# Mutations in a minibinder against the bacterial secretory antigen SsaA

The binder covered a largely polar surface of secretory antigen SsaA, made up of an exposed β-strand edge, the neighboring sheet face and the surrounding loops. The starting design, a 90-residue minibinder, paired its third strand with that edge and laid a helix alongside. All structures, and all verdicts on whether a mutation strengthened, weakened or maintained binding, came from computation rather than experiment.

Target sequence: MTTTAAPSSNGRSISNGYASGSNLYTSGQCTYYVFDRVGGKIGSTWGNASNWANAAASSGYTVNNTPKVGAIMQTTQGYYGHVAYVEGVNSNGSVRVSEMNYGHGAGVVTSRTISANQAGSYNFIH

Starting design: DNEFSKDEIKTFTIVKEDKNGKKHIIRFEFFKDDLGPSMMYQVYGLKSEKERRDFLNYHSDWLERVDELFEDFVKNGGSFEDFIEKIKKL

Predicted structure:
């Protein structure tokens, strides 16, 4: 029997979850973008980005400091925190993300590369 | 290395073609925030998020090379101009 990391009895994951319904996050914000980007497979009422790691953990998602394609990168830095979608993890450990409202205004999607040294300072929701 | 400062953003612009030969501008911004150095970029001339993702996926090998150069620059230092010249030669 092959051992695959399976969800716990409360286990939820972005890759295997069900869409939770309409996008209730504020249009133009990072939370709205990420909810849409993950196909709505997370909670629609997790609040500000700063609360997402706690809300995800309470909802049965795995939250750690290890990046993976498809995960949500989350930080409590800034006034409301911030979330981004992990588009890629390079072999050197750097992480490529996409995000909304990061420095260029509401509704504007940009990409960003996080150095390997800094990736461990972020939460990743799986 | 003090090439990046907390209040200073350095920029670089390059043109890349989509799969149909249409040219698009990519604007990079390099800065340091509370968590350290970051490289951000925008793509211009695309009308939807799907088009943006398709364009970036089309250039995914190039972007991985750019990310490798950025990580090397962050880790080992050197001049910003040398780093940019390496990107231009990819």
């Amino acid at each position: 029997m092959t051992t695959t990391a399976a969800p716990s009895s409360n286990g939820r994951s972005i890759s295997n979850g069900y869409a939770s319904g309409s996008n209730l996050y504020t249009s133009g914000q990072c939370t709205y973008y990420v909810f849409d980007r993950v196909g709505g497979k997370i909670g629609s009422t997790w609040g500000n980005a700063s609360n997402w790691a706690n809300a995800a953990a309470s909802s049965g998602y795995t939250v750690n400091n290890t990046p993976k394609v498809g995960a949500i990168m989350q930080t409590t830095q800034g006034y409301y925190g911030h979330v981004a979608y992990v588009e890629g993890v390079n072999s050197n450990g750097s992480v490529r993300v996409s995000e909304m409202n990061y420095g260029h205004g509401a509704g504007v999607v940009t990409s960003r590369t996080i150095s390997a040294n800094q990736a461990g300072s972020y939460n990743f929701i799986h | 290395d003090n090439e990046f400062s907390k209040d200073e953003i350095k920029t670089f612009t390059i043109v890349k073609e989509d799969k149909n030969g249409k040219k698009h501008i990519i604007r990079f911004e390099f800065f340091k925030d509370d968590l350290g150095p970051s490289m951000m970029y925008q793509v211009y001339g695309l009308k939807s998020e799907k088009e943006r993702r398709d364009f970036l996926n089309y250039h995914s090998d190039w972007l991985e090379r750019v990310d490798e150069l950025f990580e090397d620059f962050v880790k080992n230092g050197g001049s910003f101009e040398d780093f940019i010249e390496k990107i231009k030669k990819l």

Binder Met39 and Tyr41 initially made backbone hydrogen bonds with target Thr113 and Ser111, respectively. From the helix, binder Asp67 reached target Asn90, Arg96 and Thr113. Each variant was compared with the working design, the best one found up to that point.

## 1. Y41W and E71H

Y41W with E71H made predicted binding much weaker. Binder Tyr41 had rested against target Ser111, and binder Glu71 had hydrogen-bonded to the backbone of target Ala116. The variant could not be placed reliably on the target, so the effect of either new ring remained unknown.

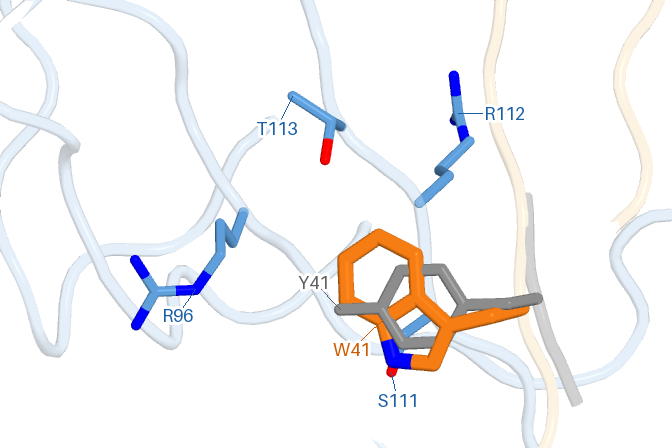
Y41W beside target Arg96, Ser111, Arg112 and Thr113, with the old side chain gray, the new one orange and target residues blue. The close-ups each come from a single predicted structure, whose polar contacts are dashed; some don't hold up in repeat predictions, and the text doesn't count them.

## 2. M39E and Y41H

Predicted binding fell sharply with M39E and Y41H. Both binder positions kept their strand pairing and added hydrogen bonds to target Thr113, while binder Arg52 lost target Val109 and Ser111. Burying a charge in place of methionine may have cost more than the new bonds returned.

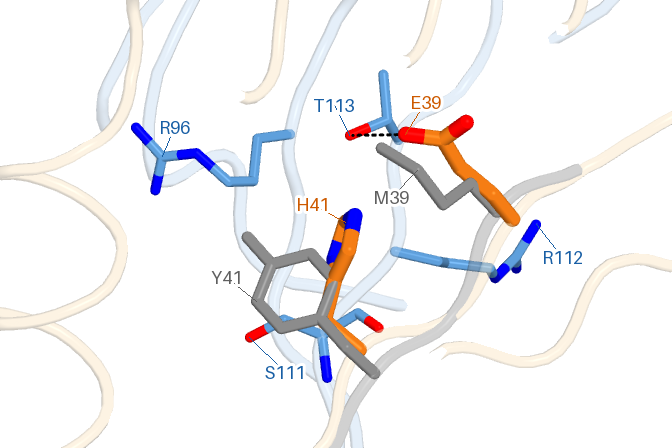
Y41H and M39E with target Arg96, Ser111, Arg112 and Thr113.

## 3. Y41R and L56M

Y41R and L56M gave stronger predicted binding and became the working design. Binder Arg41 kept tyrosine's backbone pairing, added hydrogen bonds to target Ser111 and Thr113, and lay against target Arg96 and Arg112. Its long, hydrogen-bond-donating side chain plausibly suited these hydroxyl groups despite the positive charge nearby. Binder Met56, like the leucine, only grazed target Ser111. The contacts pointed to Arg41, although neither mutation was tested alone.

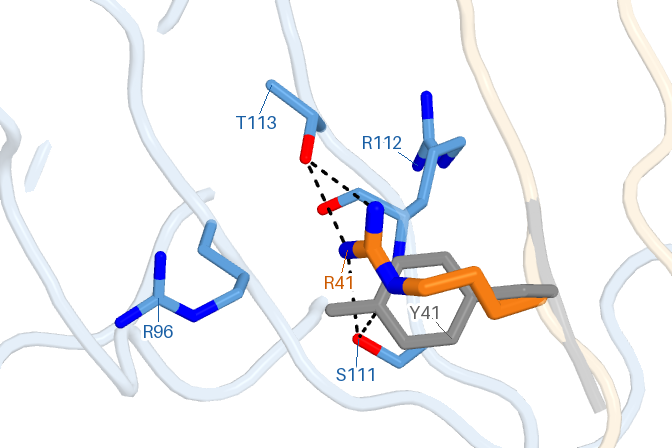
Y41R among target Arg96, Ser111, Arg112 and Thr113.

## 4. R41H and R53K

The pair R41H and R53K weakened predicted binding. Binder His41 retained the backbone pairing but lacked arginine's side-chain bonds to target Ser111 and Thr113. Binder Lys53 no longer rested on target Arg37, yet remained near its like charge. Either loss could have contributed.

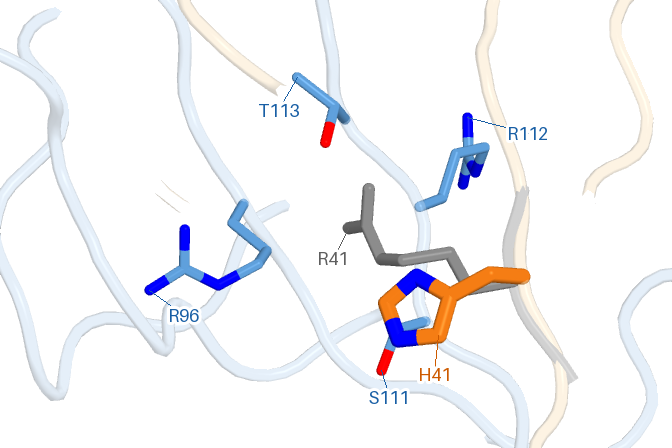
R41H near target Arg96, Ser111, Arg112 and Thr113.

## 5. E29A and M39Q

With E29A and M39Q, predicted binding was far weaker. Alanine could not replace the hydrogen bond from binder Glu29 to target His104. Binder Gln39 contacted target Arg112 and Ile114 but gave up the backbone pairing with Thr113, suggesting that the paired strands had loosened.

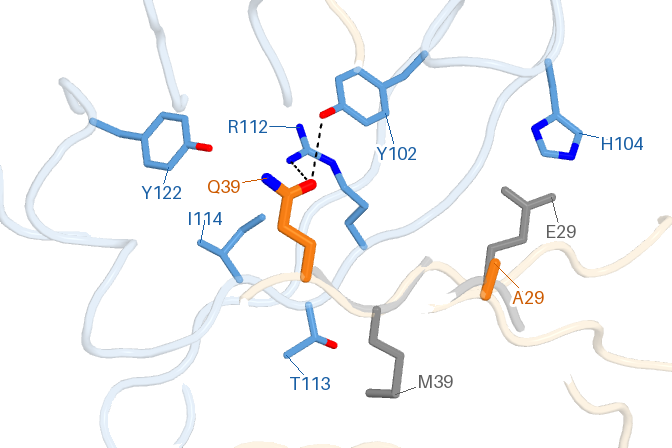
M39Q and E29A with target Tyr102, His104, Arg112, Thr113, Ile114 and Tyr122.

## 6. E29D and P37W

E29D combined with P37W was predicted to bind more weakly. Binder Asp29 kept the charge but hardly reached target His104, probably because it was shorter. Binder Pro37 had sat against target Gln118, whereas the larger tryptophan only brushed Gln118 and Ser115.

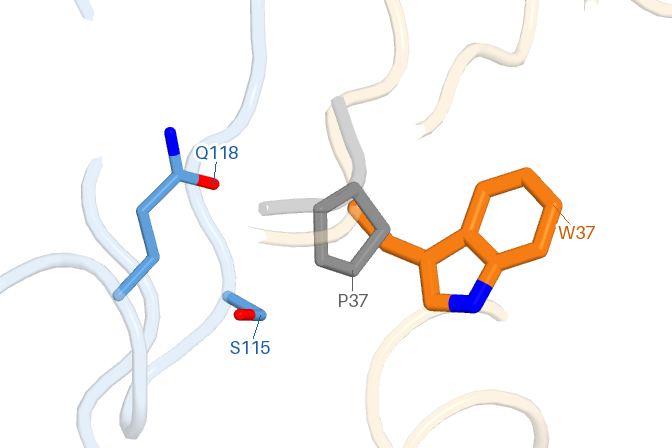
P37W beside target Ser115 and Gln118.

## 7. E29Q and R41W

A large drop in predicted binding followed E29Q and R41W. Binder Gln29 still hydrogen-bonded to target His104, though without a charge. Binder Trp41 stayed paired with target Ser111 but lost arginine's side-chain hydrogen bonds and its contacts with target Arg96 and Arg112. The rigid ring appeared a poor match for this polar patch.

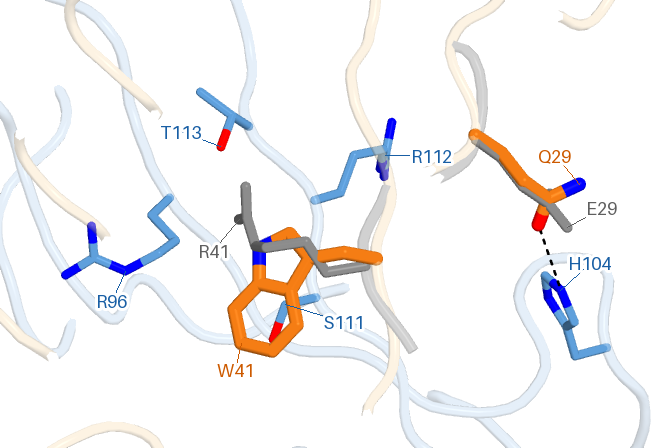
R41W and E29Q with target Arg96, His104, Ser111, Arg112 and Thr113.

## 8. L35A and R52M

L35A and R52M left predicted binding weaker. In the binder's loop, Ala35 gained a backbone bond to target Gln118 and kept Tyr122, but lost leucine's contacts with Thr75 and Gln77. Binder Met52 kept target Val109 while losing arginine's hydrogen bond to Tyr33 and salt bridge to Glu87. Both losses were possible causes.

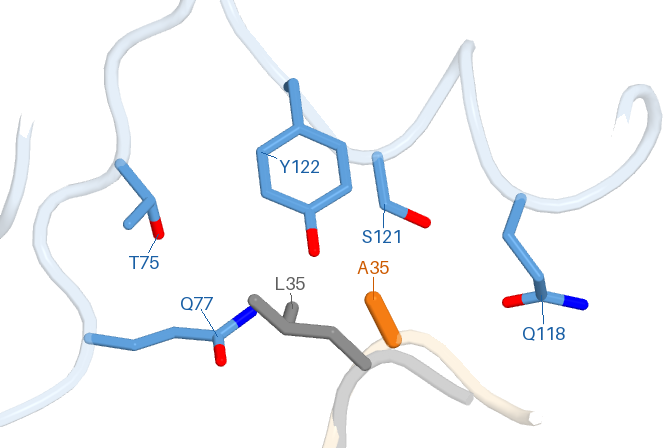
L35A near target Thr75, Gln77, Gln118, Ser121 and Tyr122.

## 9. D33E and E64D

Despite conserving charge, D33E and E64D greatly weakened predicted binding. Binder Glu33 kept the hydrogen bond to target Tyr102 and added a salt bridge to Arg112. Binder residue 64, previously peripheral, formed one with target Arg96. Some packing was lost elsewhere, but the contacts did not explain so large a decline.

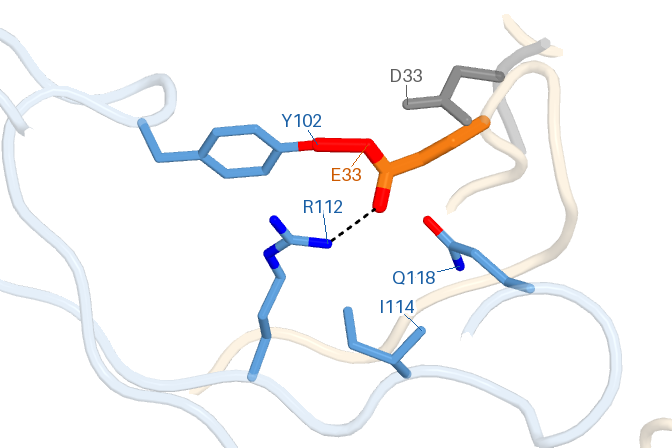
D33E with target Tyr102, Arg112, Ile114 and Gln118.

## 10. E49V and D67H

Predicted binding was much weaker after E49V and D67H. The variant had no dependable modelled position on the target. Binder Glu49 had hydrogen-bonded to target Tyr33, while binder Asp67 had bonded to target Asn90 and Thr113 and formed a salt bridge with Arg96. Removing these carboxylates may have deprived the helix of its anchors.

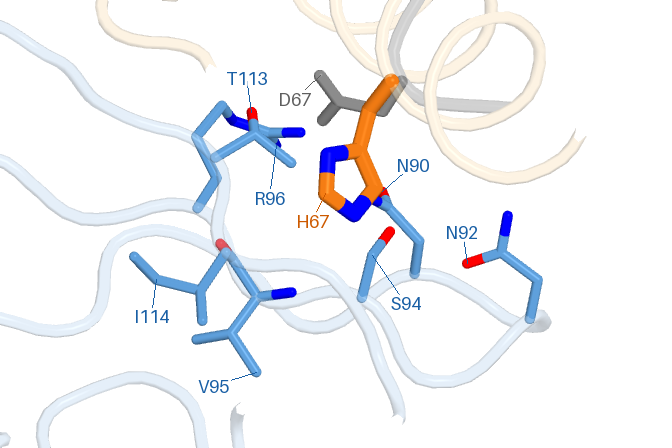
D67H, with the variant overlaid on the earlier design's pose, near target Asn90, Asn92, Ser94, Val95, Arg96, Thr113 and Ile114.

## 11. M39I and R52L

M39I with R52L left predicted binding essentially unchanged, and neither was kept. Binder Ile39 preserved the backbone pairing with target Thr113, consistent with isoleucine's preference for strands. Binder Leu52 kept target Val109 but lost Tyr33 and Glu87. Those polar contacts were therefore either dispensable or offset by gains such as a new backbone bond between binder Pro37 and target Ser115.

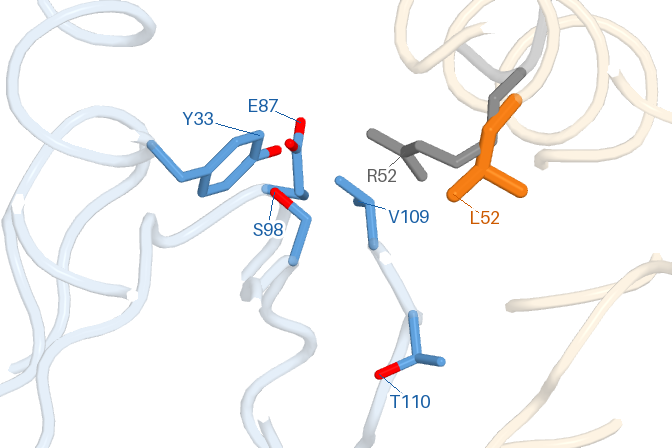
R52L beside target Tyr33, Glu87, Ser98, Val109 and Thr110.

## 12. M40R and D67E

Introducing M40R and D67E weakened predicted binding. Binder Arg40 kept methionine's contacts with target His104 and Thr110 and added Arg112 and the Tyr102 backbone. Binder Glu67 preserved aspartate's polar bonds. However, binder Arg41 lost its packing with target Arg96 and a hydrogen bond to Ser111, so the longer side chains may have disturbed it.

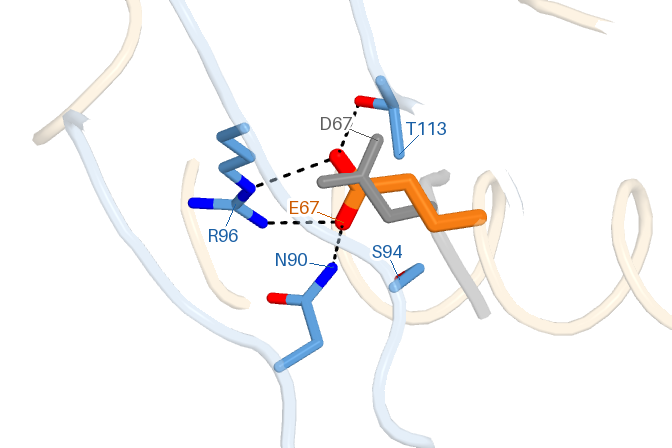
D67E with target Asn90, Ser94, Arg96 and Thr113.

## 13. R41K and V74D

The variant carrying R41K and V74D showed far weaker predicted binding. No reliable complex emerged. Lysine retained the charge of binder Arg41 but lacked its broad hydrogen-bonding group. Binder Val74 had only skimmed target Ser115, although aspartate there could have destabilized the binder's helix. These possibilities could not be separated.

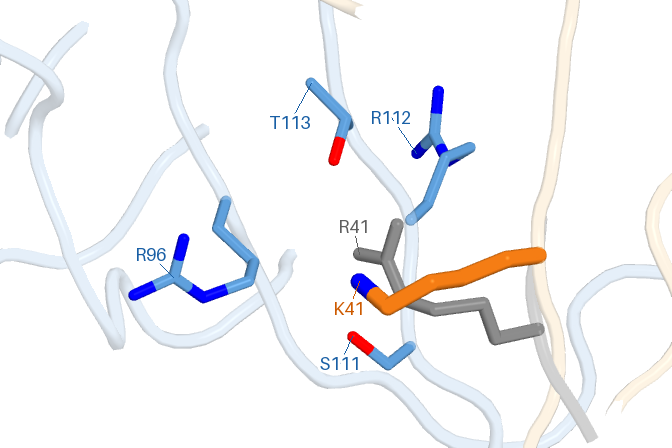
R41K, with the variant overlaid on the earlier design's pose, near target Arg96, Ser111, Arg112 and Thr113.

## 14. F31W and F70Y

F31W and F70Y made little difference to predicted binding and were not adopted. Binder Trp31 lay against target Tyr102 as phenylalanine had. Binder Tyr70 kept target Thr113 but lost Ser115. Both sites appeared to tolerate another aromatic ring.

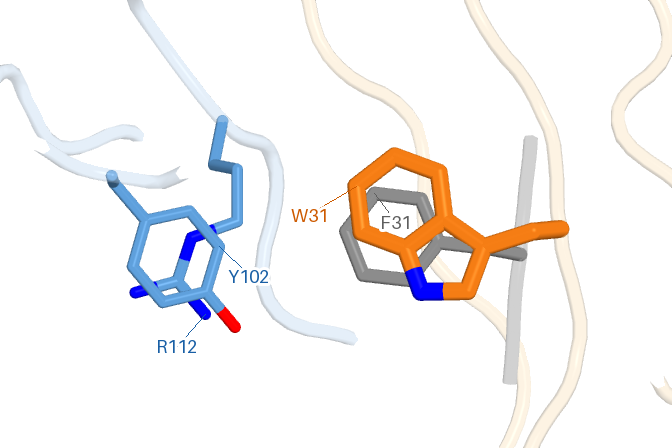
F31W beside target Tyr102 and Arg112.

## 15. P37R and E71D

P37R together with E71D strengthened predicted binding, and both entered the working design. Binder Arg37 kept proline's contact with target Gln118, added packing against Tyr122, and hydrogen-bonded to Ser121 and Tyr122. The shorter binder Asp71 lost target Asn92 but retained Ser115 and the bond to the Ala116 backbone.

The binder also shifted, moving the strand pairing along by one residue. Binder Met40 now paired with target Thr113 and binder Gln42 with target Ser111. The gain may have come from either side chain or from this new alignment.

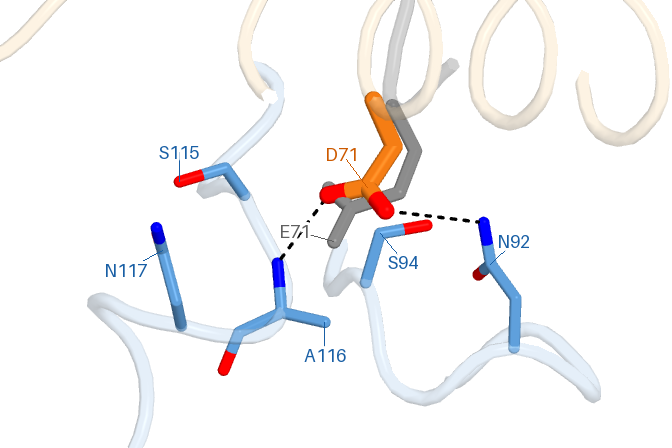
E71D with target Asn92, Ser94, Ser115, Ala116 and Asn117.

## 16. L35V and Q42M

Predicted binding held about steady with L35V and Q42M, so the working design stood. Binder Val35 had only slight contact with target Gln77, against which leucine had rested. Binder Met42 kept the pairing with target Ser111 but lost glutamine's hydrogen bonds to the Arg112 backbone and Thr113. This suggested that the backbone pairing mattered more here than the side-chain amide.

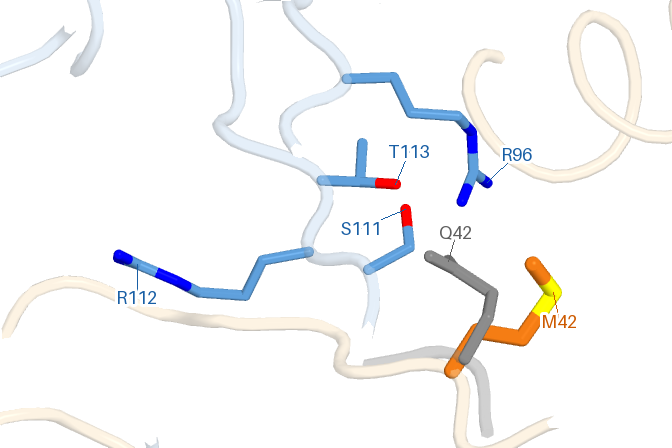
Q42M near target Arg96, Ser111, Arg112 and Thr113.

## 17. M40Y and E49I

M40Y and E49I produced much weaker predicted binding. The variant's placement was too uncertain to assign contacts. Binder Met40 had been paired with and packed against target Thr113, while binder Glu49 had only glanced off target Tyr33 and Val109. Crowding by tyrosine at the strand junction was one possible explanation.

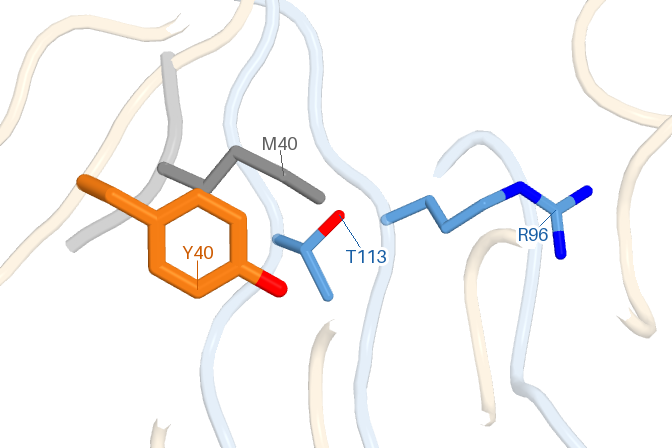
M40Y beside target Arg96 and Thr113.

## 18. L63F and D71F

With L63F and D71F, the binder was predicted to bind more weakly. Binder Phe63 rested on target Arg96, as leucine had. Binder Phe71 spread across target Ser94, Thr113, Ile114 and Ser115 but could not reproduce aspartate's bond to the Ala116 backbone. Binder Met39, Met40 and Gln42 also lost contacts, suggesting that the added bulk unsettled the strand.

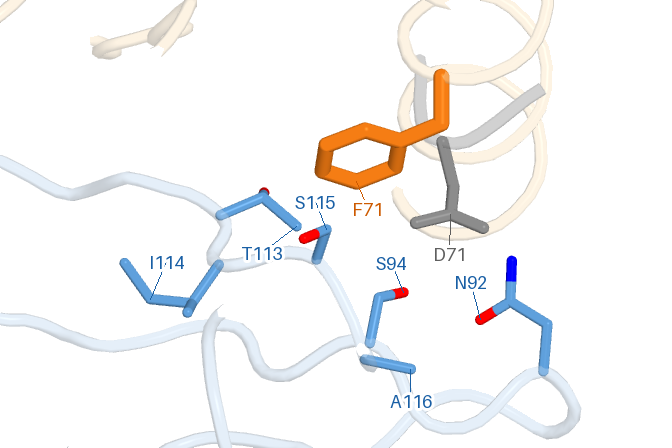
D71F with target Asn92, Ser94, Thr113, Ile114, Ser115 and Ala116.

## 19. E29K and Y44R

Predicted binding became far weaker with E29K and Y44R. Binder Lys29 still hydrogen-bonded to target His104, while binder Arg44 lost tyrosine's marginal contact with target Ser111. The binder shifted so that Met39 again paired with target Thr113, and binder Arg37 lost its contacts with target Gln118 and Ser121 and its hydrogen bond to Tyr122. Added positive charge may have disfavored the newer alignment.

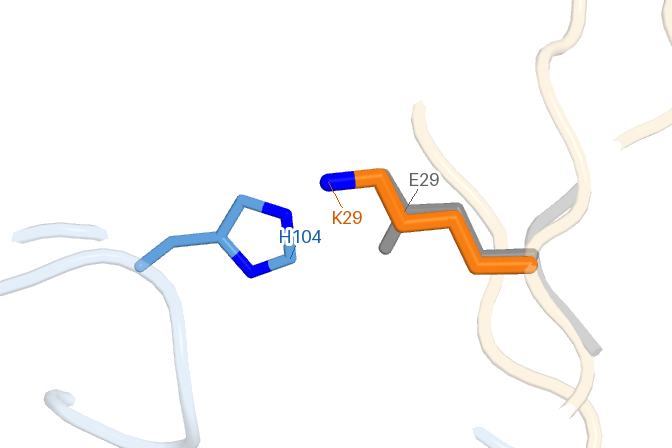
E29K beside target His104.

## What the target favors

The best design was variant 15, carrying P37R, Y41R, L56M and E71D. Its predicted binding was far stronger than that of the starting design, and its interface was modelled with confidence.

Final design: DNEFSKDEIKTFTIVKEDKNGKKHIIRFEFFKDDLGRSMMRQVYGLKSEKERRDFMNYHSDWLERVDELFDDFVKNGGSFEDFIEKIKKL

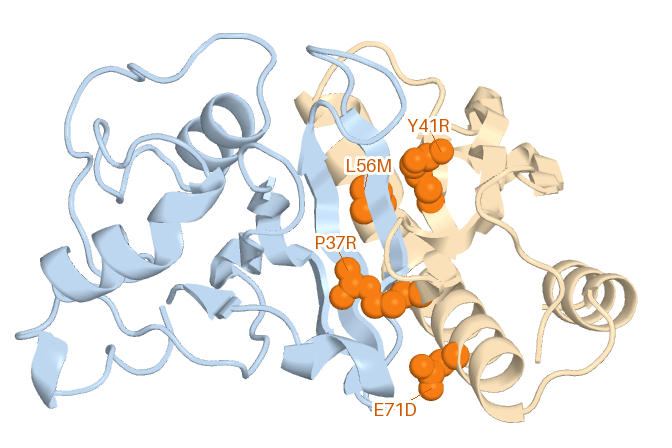
The final complex, with the target pale blue, the binder pale orange and side chains that differ from the start as orange spheres.

The predictions favored backbone pairing with target Ser111 and Thr113, finally supplied by binder Gln42 and Met40. Long, flexible side chains suited this strand. Binder Arg37 reached the hydroxyls of target Ser121 and Tyr122, and binder Arg41, after the shift, contacted target His104, Thr110 and the Tyr102 backbone. Aromatic rings at binder positions 31 and 70 covered target Tyr102 and Thr113.

Acidic side chains were favored at three binder positions: Glu29 facing target His104, Asp67 among target Asn90, Arg96 and Thr113, and Asp71 at the target Ala116 backbone. Every variant that replaced Glu29 or Asp67 had weaker predicted binding, even when their hydrogen bonds survived.

The predictions argued against new aromatic rings at binder positions 37, 40, 41 and 71, polar replacements for Met39, and branched hydrophobic residues in place of Glu49. Because mutations always came in pairs, these preferences remained inferences. Added contacts alone did not ensure stronger predicted binding, particularly when existing contacts along the paired strand were lost.